# Variants of a minibinder against a PadR family regulator

The target is a PadR family DNA-binding transcriptional regulator from Micrococcaceae.

Target sequence: MPPVFAHGALRLYLLALLEDGAKHGYDLIKALSDRFNGTYSPSAGTIYPRLAKLEEEGLVSTQVDGRRTSYSLTDAGRRELESRREELSGVENDISASVRRLADTLREDIGSNMRSLREELASTTRQARAEAAHHGYVKPGTSASQARATALSQAAEQLITGFRSELLMLVRLRKAHGELTESELESLRTILDRARAEAKELFRN

Starting binder, the first reference: SDEAFIEWFKDFDKLLARDWQRLRELKELIDSGKATDEEVAEYIRLKPQFDFLDRRFDIAAYIYIKIEAHR

Computed backbone of the complex, before any changes:
Amino acid sequence: MPPVFAHGALRLYLLALLEDGAKHGYDLIKALSDRFNGTYSPSAGTIYPRLAKLEEEGLVSTQVDGRRTSYSLTDAGRRELESRREELSGVENDISASVRRLADTLREDIGSNMRSLREELASTTRQARAEAAHHGYVKPGTSASQARATALSQAAEQLITGFRSELLMLVRLRKAHGELTESELESLRTILDRARAEAKELFRN
Amino acid sequence: SDEAFIEWFKDFDKLLARDWQRLRELKELIDSGKATDEEVAEYIRLKPQFDFLDRRFDIAAYIYIKIEAHR
């Protein structure tokens, strides 16, 4: 049935950890780390955005308790967890050769992007520190305008490249859980044709 | 190997968390009107790259969970 489960496993784990009561964010991260026998200590910077998304979707609620936020399941969150309990159990059953191949593909697909992003952030941090150390440094307005234009062009190319990569990954996930049908291929063609038509209209002239 | 994936996944978590922190700082500067033009350009460039990786993190976490369940 749906290949989307791979995208939702961590969110289901977060819901499951809240099943027996509200937790502060630190306690939730520790509970998650404990579930993995301490092998992986999740970063606050990856977990809190996911909790915020679950709150936005109405699956968890928050209560401020001094300086800390307490998270608890809503009724909708409990229903989501129960309706997908079998999917969560399936994650914890067997690890197949398809999943191991997916792991290799995923690492390869995002390895160069991780290195590029790392390098870009490191360079920007060094530049910001250098500029802070040299008060009186002057930036021409023309240079700033070119930087923004370049950034917009780069962002557009990243959106396109990322879209291609994400669609390929969805096909691979689908194939890991069954054969692609002719109906699914035709639906994909229709989706892509519509996107092509809308993009042409966006850039008319 | 499973062990190589686990170490890679931990590195991915740390990188993504650092990127999220930087984007949050940039967003605050932009929203407060204090961002330089270079900081606005950085945000524009970084946001789609981060969103791509962030969505892939959920797939990576799925794989990690399956590996851990069998250790």

All structures and changes in binding described here are predictions, not measurements.

## L16D + D54N

What happens when the binder takes an aspartate in helix 1 and gives one up in helix 2?

Result: L16D + D54N is expected to be a far weaker binder. Binder L16 rests against target T46, whereas D16 only grazes target R118. N54 keeps hydrogen bonds to target R50 but loses the salt bridge. Placing a charge at a hydrophobic contact is a plausible cost, though this mutant cannot separate the two swaps.

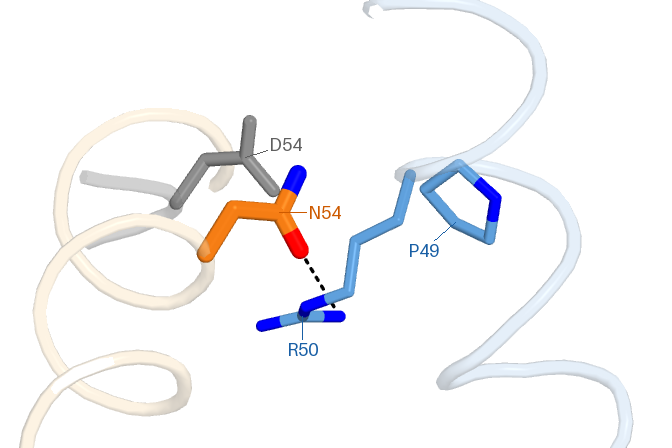
D54N beside target P49 and R50, with the old side chain gray, the new one orange and target residues blue. Dashes in these pictures mark polar contacts in a single prediction; the text counts only contacts that most of the models share.

## R56K

Can lysine stand in for this helix 2 arginine?

Result: R56K leaves the modelled interaction about the same. Lysine retains the salt bridge to target D109 and the packing against L106 and I110, losing M169 but adding a hydrogen bond to S165. The two long, positive side chains appear to do much the same job.

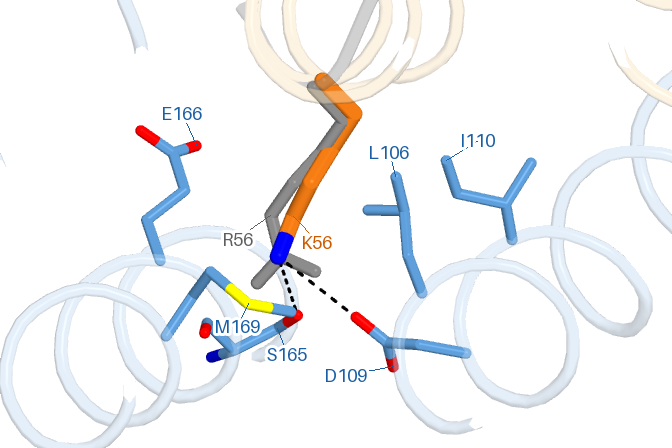
R56K among target L106, D109, I110, S165 and M169.

## P48T + D58G

How does the binder fare with threonine and glycine at these helix 2 sites?

Result: P48T + D58G is predicted to destabilize the complex greatly. In the reference, P48 sits against target A155, Q158 and L159, while D58 touches target H7 and pairs with the charge of R50. The mutant cannot be placed reliably on the target, so its contacts are unknown, and either swap could be responsible.

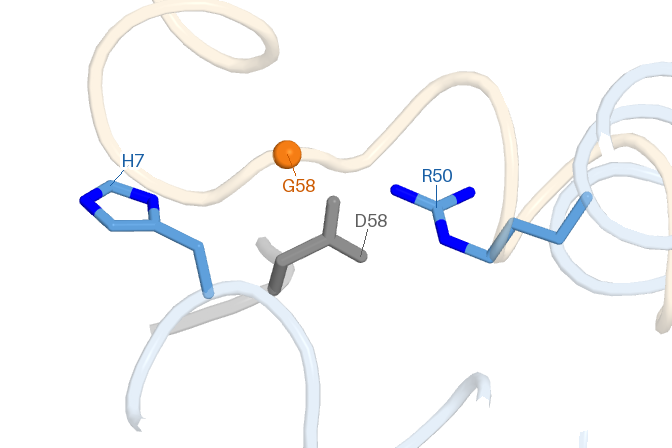
D58G near target H7 and R50, with the mutant laid onto the reference pose.

## Y64R + A69K

What do two positive charges near the end of helix 2 do?

Result: With Y64R + A69K, the modelled interaction gets weaker. Binder Y64 lies against target F36 and Y40; arginine keeps Y40 and bonds to the T39 backbone, but leaves F36. Binder K69 picks up F36, while binder K10 loses target T39 and Y40. This aromatic patch may prefer a ring at binder position 64, although K69 could share the blame.

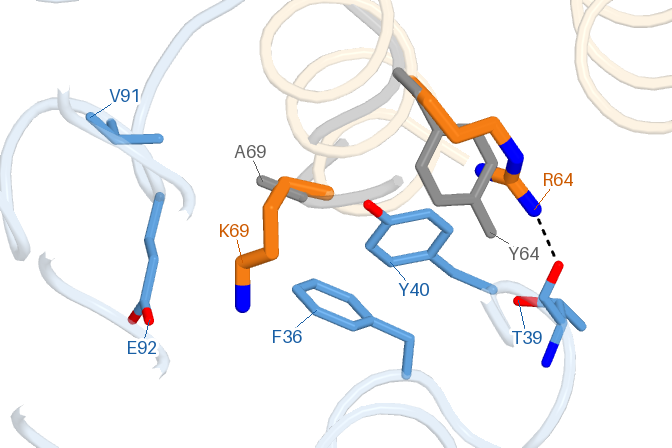
Y64R + A69K beside target F36, T39, Y40 and E92.

## A4E + F5Y

Does a more polar start to helix 1 matter?

Result: A4E + F5Y is expected to bind about as well as the reference. Binder position 4 only brushes target R107 either way. Tyrosine meets target A103 and R107 as phenylalanine does, suggesting that the shared ring supplies the contact.

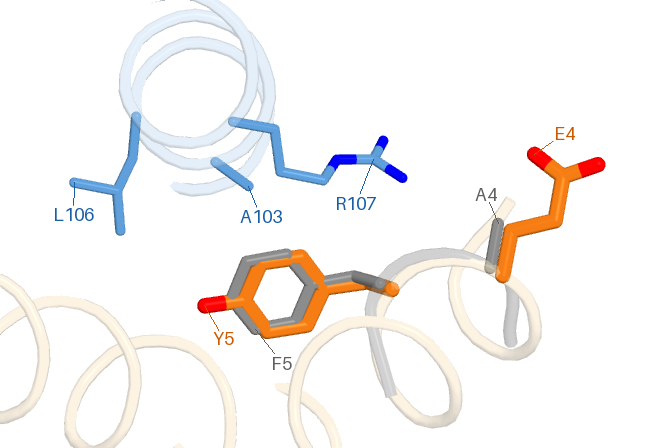
A4E + F5Y near target A103, L106 and R107.

## I65M + E68A

What follows from a flexible methionine and a short alanine late in helix 2?

Result: I65M + E68A is predicted to destabilize the complex. Methionine preserves isoleucine's contacts with target Y13, F36 and V91 and adds L10. Alanine gives up glutamate's hydrogen bond and packing with target T39. The cost could come from that loss or from having to order a more flexible chain at binder position 65.

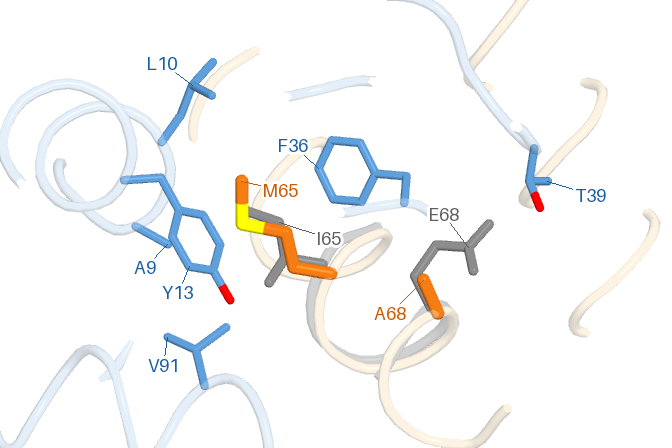
I65M + E68A among target L10, Y13, F36, T39 and V91.

## L46I

Does moving the branch point of this helix 2 side chain change anything?

Result: L46I makes no clear difference to predicted binding. Leucine has no consistent partner on the target, while isoleucine reaches target L121. An extra contact evidently need not bring an advantage.

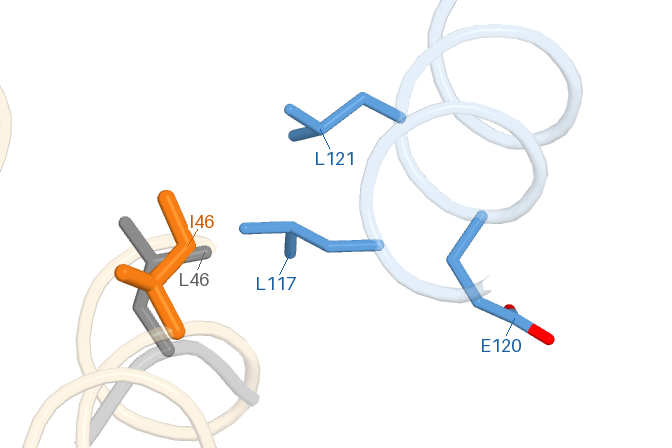
L46I near target L117, E120 and L121.

## D19G

What is the effect of removing this acidic side chain from helix 1?

Result: D19G is expected to be a stronger binder and becomes the reference. Aspartate makes no lasting target contact, and glycine only skims target L121. Elsewhere, binder R18 gains target L121 and binder F50 gains target L117, though some contacts go, including binder E68's hydrogen bond to target T39. Glycine usually costs helix stability, so the benefit may come from letting neighbors settle against this hydrophobic surface.

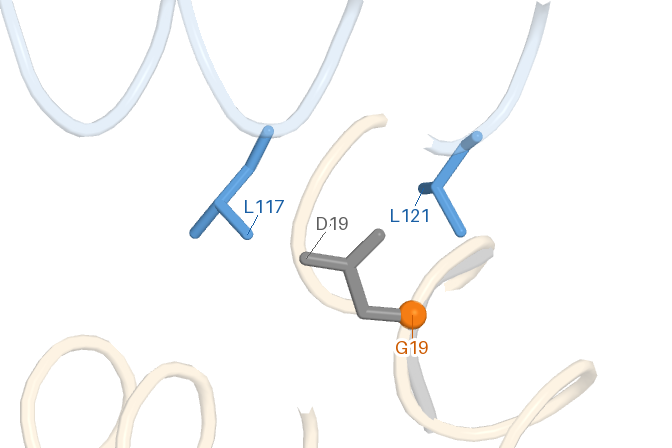
D19G beside target L117 and L121.

## E38L + Y62F

How do two less polar residues in helix 2 compare with the new reference?

Result: With E38L + Y62F, the modelled interaction holds roughly steady. Binder position 38 stays at the fringe. The ring at 62 keeps target A9 and trades A6 for target F5 and V91, so its hydroxyl seems dispensable here.

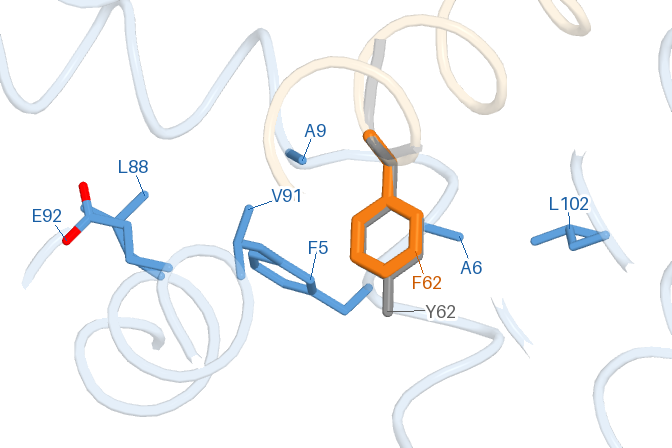
Y62F among target F5, A6, A9 and V91.

## I6H + E38R

What comes of a histidine in helix 1 and a charge reversal in helix 2?

Result: I6H + E38R leaves the predicted stability of the complex essentially unchanged. Binder position 6 loses a faint contact with target T39, and position 38 exchanges a glancing touch on target T142 for one on Q127. Both seem too peripheral to matter much.

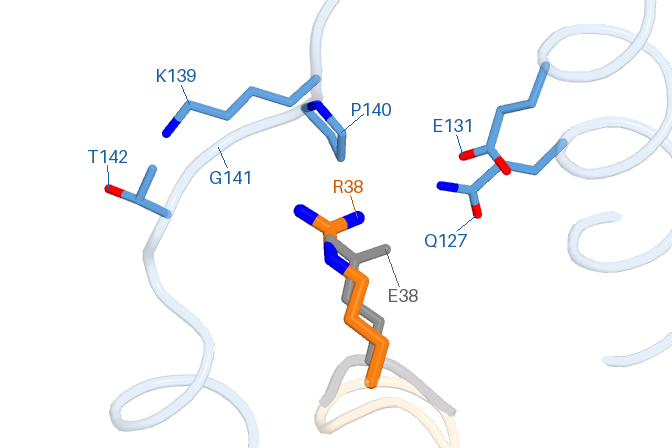
E38R near target Q127, E131 and T142.

## D13H + F52V

How does the binder respond to adding a ring in helix 1 and removing one in helix 2?

Result: D13H + F52V is expected to be a weaker binder. Binder D13 hydrogen-bonds to target Y40, S43 and T46; histidine loses the bonds to Y40 and the S43 backbone. Binder F52 spans target I110, G162, S165 and E166, while valine reaches only G162. Both the thinner polar network and the reduced packing could contribute.

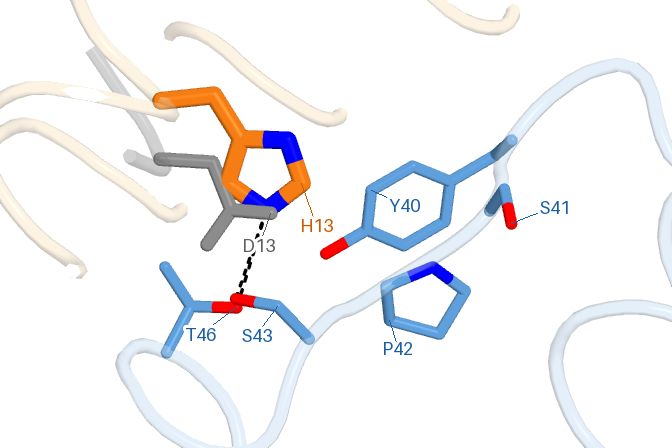
D13H beside target Y40, P42, S43 and T46.

## R18Q + F57H

What if glutamine enters helix 1 and histidine enters helix 2?

Result: Predicted binding stays about level with R18Q + F57H. Glutamine largely withdraws from target L121, and histidine replaces packing against target R50 with a hydrogen bond to it. Gains elsewhere, such as binder L15 meeting target L117, may offset the losses.

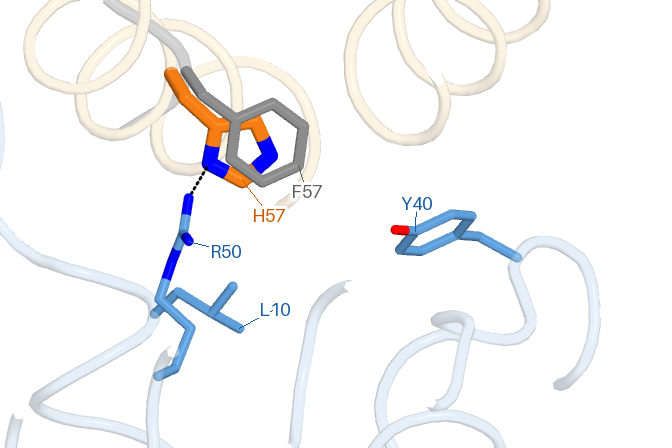
F57H near target L10, Y40 and R50.

## D13F + R55G

What happens when each helix gives up a charged residue?

Result: The modelled interaction gets weaker with D13F + R55G. Phenylalanine lies against target Y40, S41, P42 and T46 but makes none of aspartate's hydrogen bonds. Glycine removes the salt bridge to target E166. Both mutants lacking binder D13 also pull binder K10 away from target Y40, which suggests that aspartate suits this loop, although neither tests it alone.

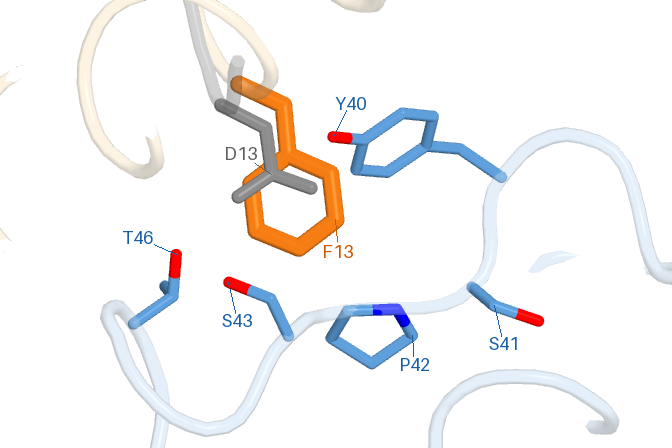
D13F beside target Y40, S41, P42 and T46.

## W8F + E38R

How does a smaller helix 1 aromatic fare alongside arginine at position 38?

Result: W8F + E38R is expected to bind much like the reference. Phenylalanine loses target L106 but still covers R107, I110 and M114. Binder F5 picks up L106, perhaps compensating, and binder R38 remains marginal.

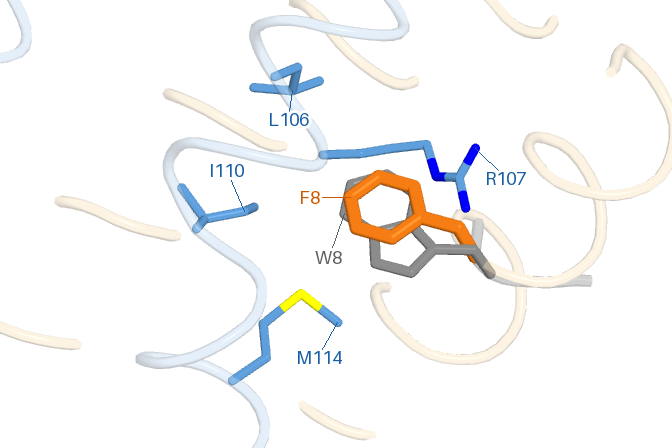
W8F among target L106, R107, I110 and M114.

## F52W + D58L

What does more hydrophobic bulk in helix 2 do?

Result: F52W + D58L is predicted to destabilize the complex severely. Tryptophan retains most of phenylalanine's partners and bonds to the target G162 backbone. Leucine contacts target H7 and L10 but forfeits the salt bridge to R50, and binder D13 and L16 lose their packing against target T46. Both mutants lacking D58 fare very poorly, pointing to that salt bridge, though each carries a second swap.

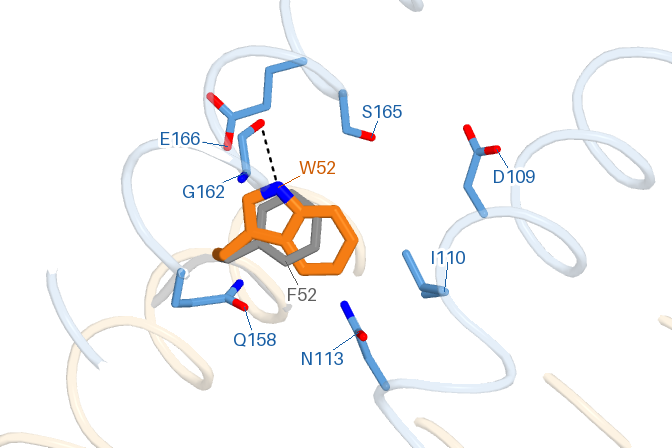
F52W among target I110, N113, G162 and E166.

## I6K + E38D

Does lysine in helix 1, with a shorter acid in helix 2, shift the balance?

Result: I6K + E38D has little effect on the modelled interaction. Binder K6 finds no regular partner, and D38 merely brushes target A147. This again fits two tolerant positions at the edge of the interface.

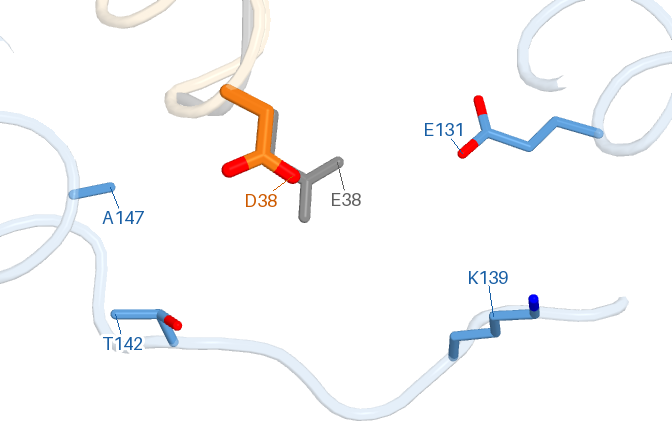
E38D near target E131, T142 and A147.

## A17N + D54S

How do neutral polar residues perform at these sites, one in each helix?

Result: A17N + D54S is predicted to stabilize the complex, and both swaps join D19G in the reference. Binder A17 touches only target G45; asparagine also reaches S43 and hydrogen-bonds to the G45 backbone. Nearby, binder W20 gains target A44 and G45. Serine gives up salt bridges to target R50 and K53 but hydrogen-bonds to R50. The helix 1 gains may outweigh that loss, though the swaps are not tested separately.

Since S54 meets R50 much as N54 does, L16D now looks the likelier cause of the first mutant's decline.

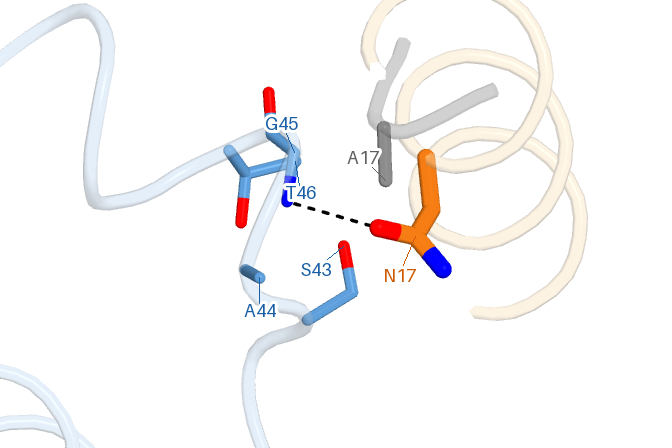
A17N beside target S43, A44, G45 and T46.

## R56M + Y64F

What follows when helix 2 sheds a positive charge and a hydroxyl?

Result: With R56M + Y64F, the modelled interaction gets stronger, and both swaps are kept. In this reference, R56 lies against target L106, I110 and E166 without a salt bridge, and methionine keeps those partners. F64 retains target F36 and Y40, with packing replacing a hydrogen bond to T39. Binder L46 also gains target L117 and E120. Preserving the packing while burying fewer polar groups may help, but neither swap can be credited alone.

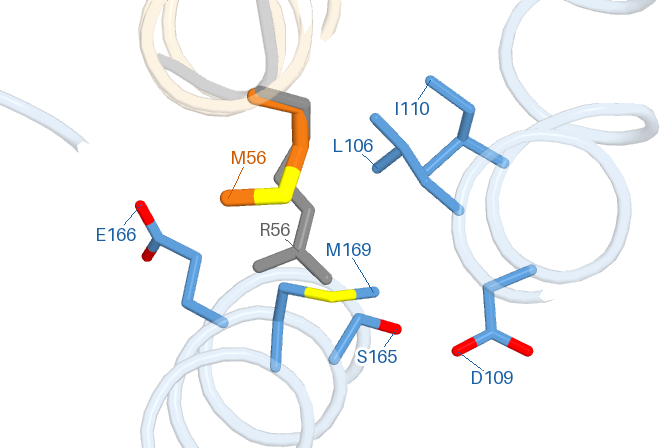
R56M among target L106, D109, I110 and E166.

## A17N + D19G + D54S + R56M + Y64F

The best design in the series carries these five swaps and is expected to be a far stronger binder than the start.

Final sequence: SDEAFIEWFKDFDKLLNRGWQRLRELKELIDSGKATDEEVAEYIRLKPQFDFLSRMFDIAAYIFIKIEAHR

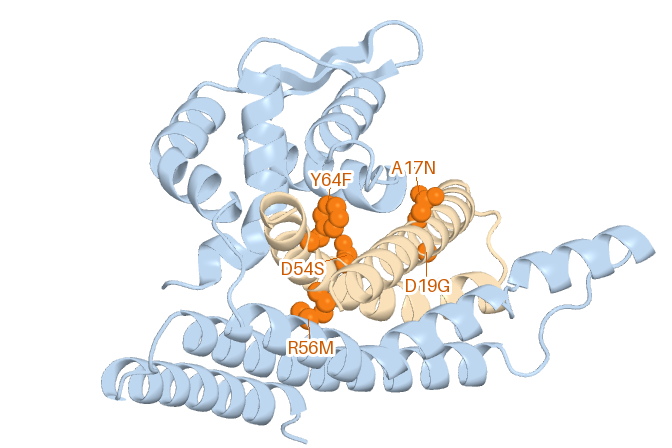
The final complex, with the target pale blue, the binder pale orange and side chains that differ from the start as orange spheres.

## What this target wants from a binder

The predictions favor hydrophobic packing along both binder helices. Binder W8, F12, F52, L53 and M56 gather around target I110, while binder F64 and I65 meet the aromatic patch around target F36. Aromatic rings appear to suit binder positions 5, 8, 52, 62 and 64, and a long uncharged chain suits 56.

They also favor specific polar partners: aspartate at binder 13 for target Y40, S43 and T46, aspartate at 58 for target R50, and asparagine at 17 for the target G45 backbone. A small hydrogen-bonding residue suffices at binder 54. Glycine over aspartate at 19 is the only gain shown by a single swap; the other preferences are inferred from pairs.

The predictions argue most strongly against the mutants that remove binder D58 or put an acid in place of L16. They also suggest avoiding rings at 13, a much smaller or larger residue at 52, and added positive charge at 64 and 69. Binder P48, R55, I65 and E68 are safest retained, since each is replaced only in a mutant expected to bind more weakly. Binder positions 4, 6 and 38 tolerate the swaps tried but show no predicted gain.